# Fitting a nanobody to an Erwinia fimbrial protein

A proline marks the spot where a loop rich in serine and threonine runs into a strand on our target, a fimbrial protein from Erwinia. Our binder is a nanobody modelled against this stretch.

Target sequence: MYRYIYFPAPEPIYRLYTEEFVVPVPVECRINNGTLINVPFGNVDSSLLTSSASTSPYHVERALSYKCNTSLSQDIKVVLAAAPAGFSDAVKTSNKDIGVVMLYKNQPVPPNGSYATTLVNGTGSDAVSFSVVKRGGTSPATGPFTGSGTLIISSL

Starting nanobody: EVQLVESGGGLVQPGGSLRLSCAASGYSGIFRFMGWYRQAPGKGREFVAAINDGGDTEYADSVKGRFTISRDNSKNTVYLQMNSLRAEDTAVYYCAAARRSPSAVLYWGQGTQVTVSS

Every structure and binding effect here is computed rather than measured. Numbering runs sequentially along each chain, following no antibody scheme, and residues belong to the binder unless marked as the target's. Each mutant is built from and compared with the working design, the best so far.

## 1. R32Y+F33N+S103L

Q: What verdict would you give R32Y+F33N+S103L for binding the target?

A: Unfavourable; predicted binding falls sharply, with no reliable pose. In the starting CDR1, Arg32 hydrogen-bonds to the backbone of target Ser56 and Pro57, while Phe33 lies against target Thr55, Ser56 and Pro57. Ser103 in CDR3 only grazes the target, so the CDR1 changes are likelier causes, though neither is isolated.

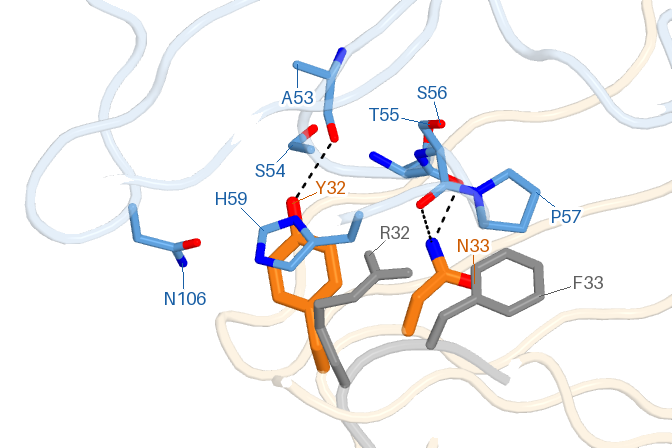
R32Y and F33N, with old side chains gray and new ones orange, beside target Thr55, Ser56, Pro57 and His59 in blue. Each close-up shows one of several predicted models, with close polar atoms joined by dashes; some don't hold up in repeat predictions, and the text doesn't count them.

## 2. N52Y+A104T+L106W

Q: Does N52Y+A104T+L106W do anything to binding at all?

A: Yes, it greatly weakens predicted binding and leaves the placement uncertain. Asn52 in CDR2 hydrogen-bonds to the backbone of target Ser54, while Ala104 and Leu106 in CDR3 rest against target Tyr58. All three replacements are larger, so crowding is plausible.

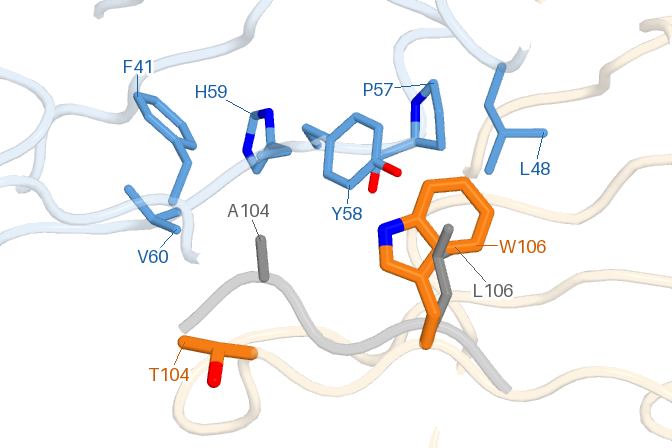
L106W and A104T, overlaid on the earlier pose, near target Pro57 and Tyr58.

## 3. L106A

Q: How would you characterise the binding outcome of L106A?

A: Severely impaired binding is predicted, and no convincing complex emerges. Leu106 covers target Pro57 and Tyr58, and alanine is probably too short to supply that hydrophobic contact.

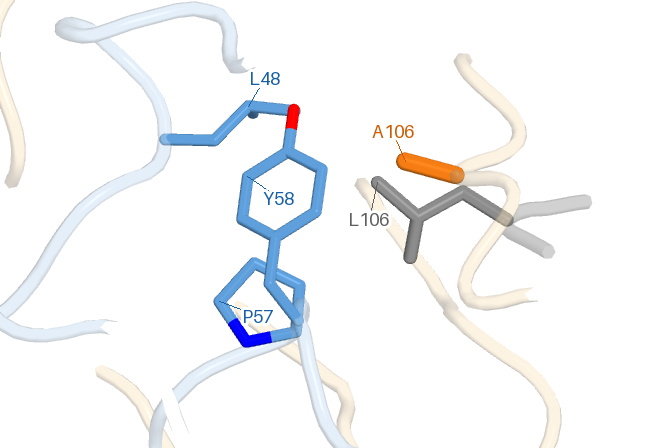
L106A beside target Leu48, Pro57 and Tyr58.

## 4. A104T

Q: Compared with the working design, does A104T alone improve binding?

A: Yes, predicted binding improves, and A104T is carried forward. Ala104 touches target Tyr58, whereas Thr104 reaches target Phe41, perhaps filling space with its branched side chain. Elsewhere, Glu58 gains contact with target Ser51, and Pro102 loses its backbone hydrogen bond to target Arg62. Mutant 2's decline therefore probably involves its other changes.

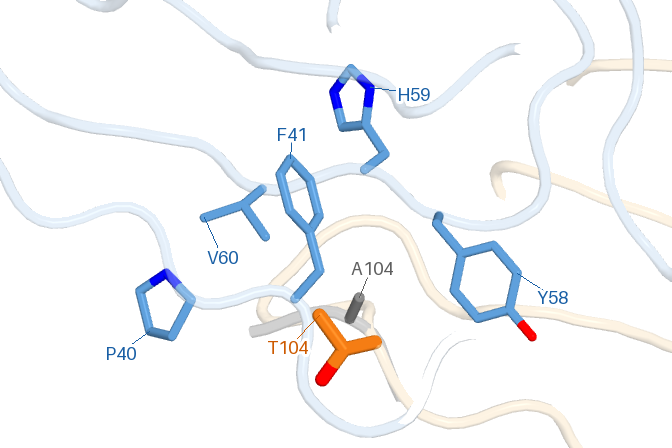
A104T among target Phe41, Tyr58 and Val60.

## 5. P102Y

Q: What is your verdict on P102Y in CDR3?

A: Favourable; computed binding goes up, and Tyr102 joins the working design. Where Pro102 has no lasting contact, tyrosine leans on target Arg62 and restores the backbone hydrogen bond to it. Aromatic rings often pair well with arginine. Arg32 also rearranges, gaining hydrogen bonds to target Ala53, Ser54 and His59 while losing the one to target Pro57.

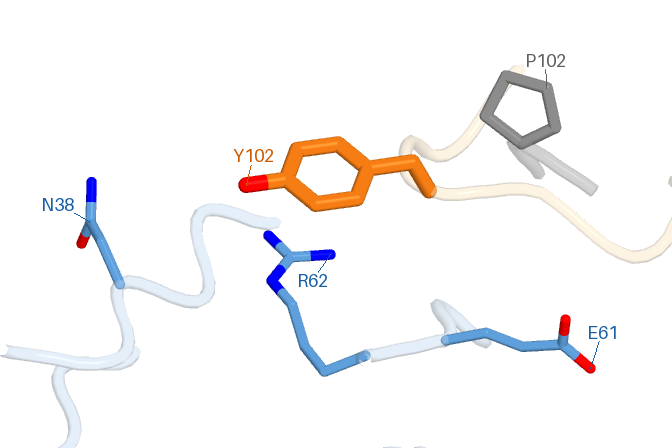
P102Y beside target Glu61 and Arg62.

## 6. E58K

Q: Does E58K make any difference to binding?

A: Yes, it weakens modelled binding drastically, leaving no dependable pose. Glu58 in CDR2 hydrogen-bonds to the backbone of target Ser51 and Ser52 and the side chains of target Ser51 and Thr55. Lysine's positively charged tip cannot accept hydrogen bonds, which probably dismantles this network.

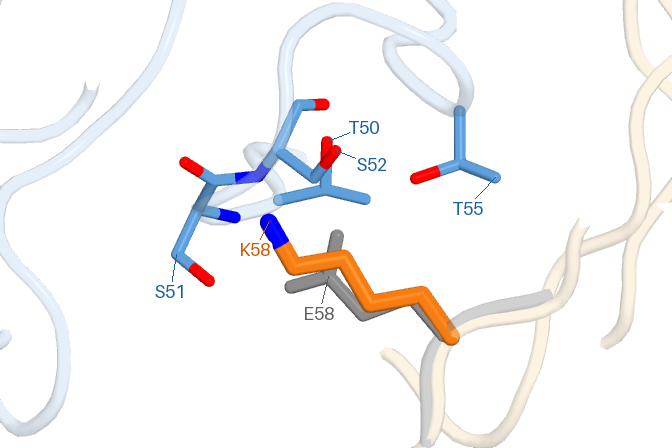
E58K, overlaid on the earlier pose, near target Thr50, Ser51, Ser52 and Thr55.

## 7. N52S+S101G+S103E

Q: How would you describe the binding outcome of N52S+S101G+S103E?

A: Improved binding is predicted, and all three changes are kept. Ser52 gives up asparagine's hydrogen bond to target Ser54, but Asp56 now bonds to that residue. Gly101 preserves the backbone pairing with target Glu61, and Glu103 merely brushes target Val60. These contacts do not clearly explain the gain, and no single change can take the credit.

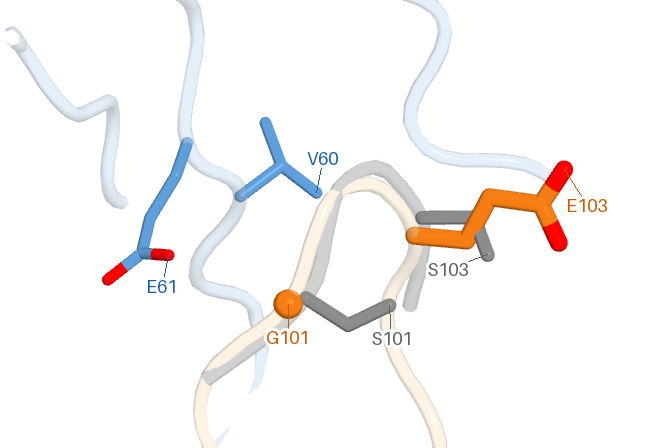
S101G and S103E beside target Val60 and Glu61.

## 8. R32H+F33I+I51Y

Q: Does the R32H+F33I+I51Y version bind better than the working design?

A: No, predicted binding declines steeply. His32 keeps the hydrogen bond to target Ser56 but loses the one to target Ser54, and Ile33 lacks phenylalanine's contact with target Ser56. Tyr51, at a peripheral CDR2 position, finds no steady partner. The salt bridge from Arg100 to target Glu61 also disappears, so several losses may add up.

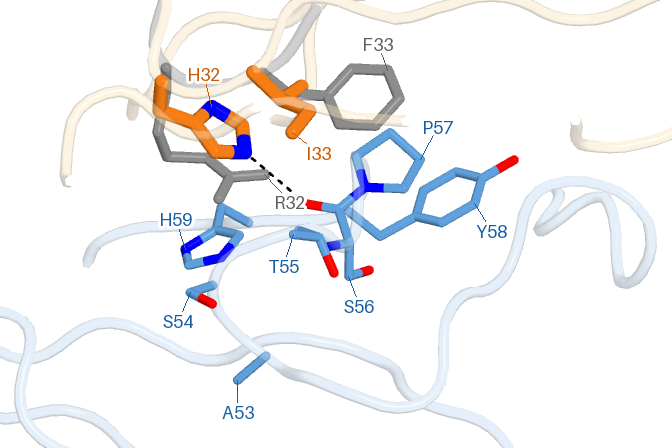
R32H and F33I along target Ala53 to His59.

## 9. Y102P

Q: What verdict would you give Y102P?

A: Neutral; predicted binding is about flat, and Tyr102 stays. Proline loses the packing against target Arg62 but this time keeps the backbone hydrogen bond. That may explain the contrast with mutant 5: a side chain's value can depend on its neighbours, which have since changed.

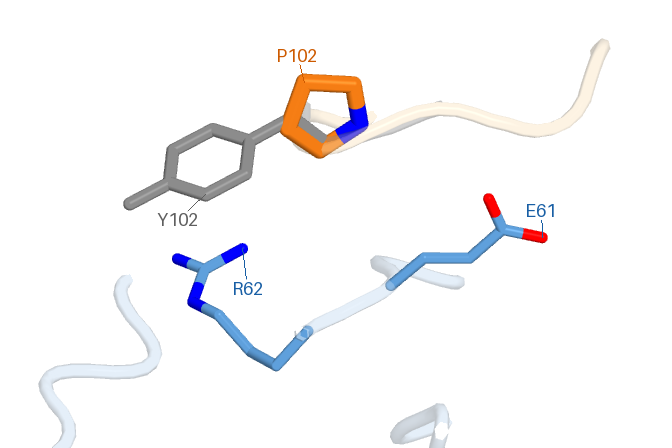
Y102P beside target Glu61 and Arg62.

## 10. R32Q+F33L+A98I

Q: Does R32Q+F33L+A98I affect binding at all?

A: Yes, expected binding is far weaker, with no trustworthy pose. Glutamine lacks arginine's reach and charge, leucine lacks phenylalanine's flat ring, and isoleucine adds bulk where Ala98 in CDR3 skims target Pro57. Any of these could disturb the fit around the target loop.

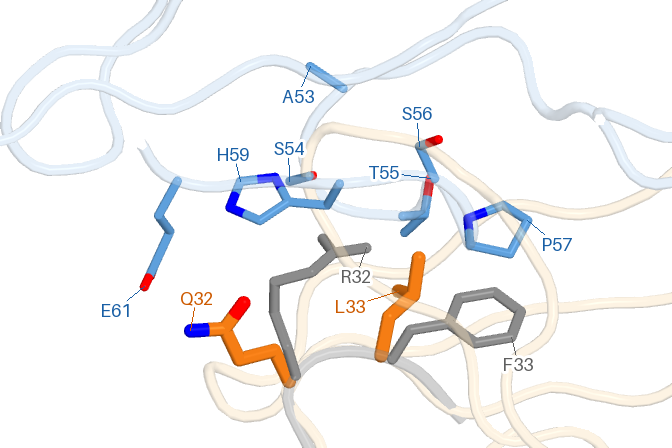
R32Q and F33L, overlaid on the earlier pose, near target Ser56, Pro57 and His59.

## 11. Y102E

Q: How would you characterise binding after Y102E?

A: Heavily impaired in the prediction, which cannot place the binder with confidence. Glutamate might seem a natural partner for target Arg62, but it removes the ring and adds negative charge near binder Glu103 and target Glu61. Repulsion is one possible explanation.

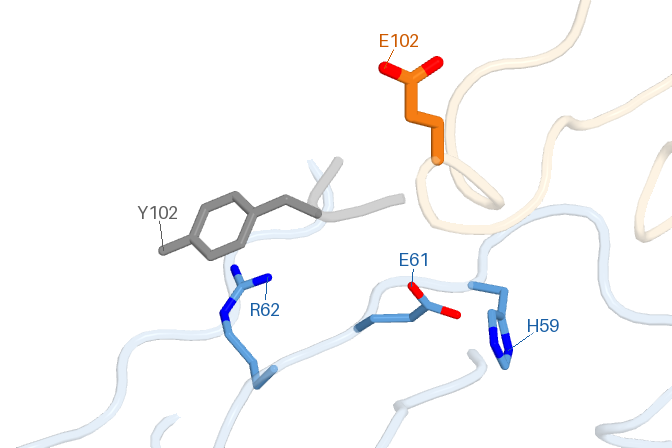
Y102E, overlaid on the earlier pose, near target His59, Glu61 and Arg62.

## 12. Y102L

Q: Does Y102L improve on the working design's binding?

A: No, computed binding declines. Leucine keeps the backbone hydrogen bond to target Arg62 but loses the packing. Proline does the same without penalty, so lost packing cannot be the whole explanation; its rigidity may compensate in a way leucine cannot.

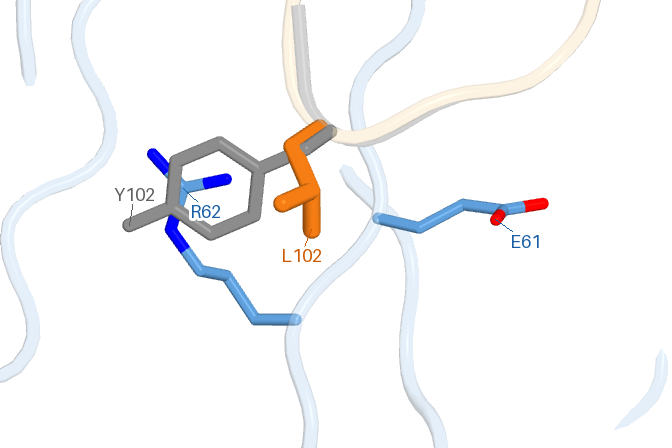
Y102L beside target Glu61 and Arg62.

## 13. E58D+Y102E+E103N

Q: What is your verdict on E58D+Y102E+E103N?

A: Unfavourable; predicted binding goes down. The shorter Asp58 hydrogen-bonds to target Thr50 instead of target Ser51, Ser52 and Thr55. Glu102 holds the backbone bond to target Arg62, and Asn103 makes only glancing contact. The decline is milder than with Y102E alone, perhaps because the neighbouring charge at 103 is gone, though that change is not isolated.

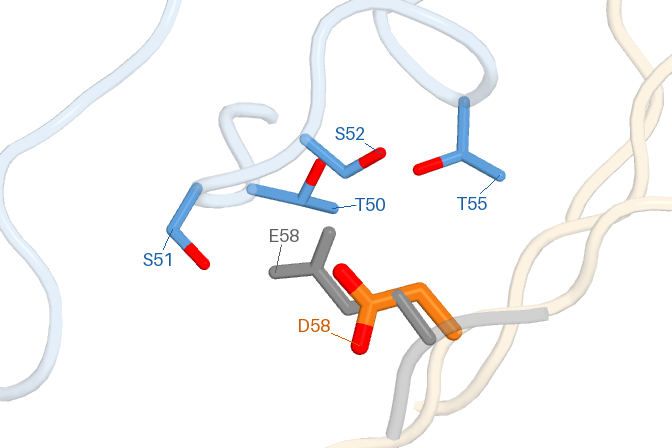
E58D beside target Thr50, Ser51, Ser52 and Thr55.

## 14. Y102R

Q: Does Y102R do anything to binding?

A: Yes, it greatly weakens predicted binding, and the binder shifts position. Arg102 has no lasting target contact, losing both the packing and the hydrogen bond to target Arg62. The two positive charges may repel each other.

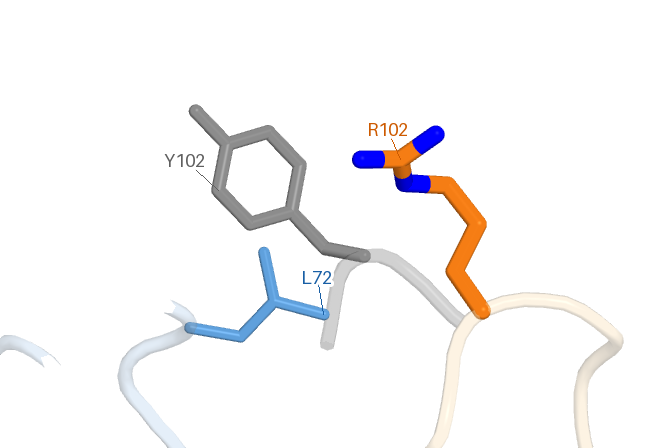
Y102R near target Leu72, with the earlier binder overlaid on the new pose.

## 15. T104I

Q: How would you describe binding after T104I?

A: Essentially unchanged in the prediction, so Thr104 stays. In the working design, threonine now rests on target Tyr58; isoleucine also reaches target Phe41, His59 and Val60. Extra contacts need not bring a gain, and the branched shape these side chains share may be what matters.

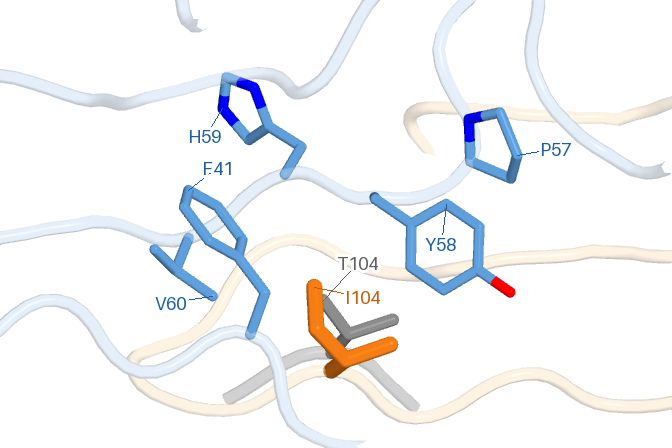
T104I among target Phe41, Tyr58, His59 and Val60.

## 16. R32F+R100F+G101D

Q: Compared with the working design, does R32F+R100F+G101D improve binding?

A: No, modelled binding declines sharply. Phe32 lies against target Pro57 and His59 but cannot make arginine's hydrogen bonds. Phe100 in CDR3 trades the salt bridge to target Glu61 and a hydrogen bond to target Asn106 for packing alone. Asp101 retains the backbone pairing but brings negative charge near target Glu61. Each could contribute.

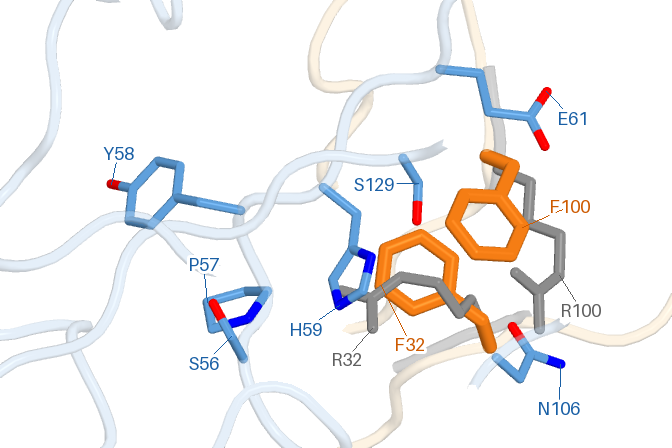
R32F and R100F near target Pro57, His59, Glu61 and Asn106.

## What this target wants

The best design overall is mutant 7, which carries N52S+S101G+P102Y+S103E+A104T. It is predicted to bind far better than the start, with a confidently modelled interface.

Final nanobody: EVQLVESGGGLVQPGGSLRLSCAASGYSGIFRFMGWYRQAPGKGREFVAAISDGGDTEYADSVKGRFTISRDNSKNTVYLQMNSLRAEDTAVYYCAAARRGYETVLYWGQGTQVTVSS

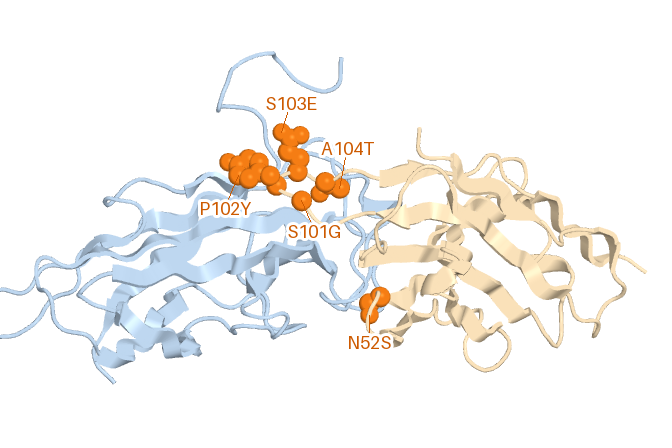
The whole final complex, with the target pale blue, the binder pale orange and side chains that differ from the start as orange spheres.

Along the target loop, the predictions favour long polar side chains beside hydrophobic cover. Arg32 donates hydrogen bonds to the loop's backbone, Glu58 accepts them from its backbone and hydroxyls, and Asp56 engages target Ser54. Phe33 and Leu106 cover target Pro57. From the framework, Tyr37 and Trp108 meet target Leu48 and Phe47 meets target Thr50, although no mutant tests these.

Along the target strand, the favoured design pairs Arg100 with target Glu61 and makes backbone hydrogen bonds from positions 101 and 102. The predictions favour threonine or isoleucine at 104 and tyrosine at 102, where proline does about as well in the final setting.

They argue against lysine at binder position 58, alanine at 106, and glutamate, arginine or leucine at 102. Every mutant that replaces Arg32 or Phe33 also fares far worse, though always with other changes, so keeping both is the cautious choice.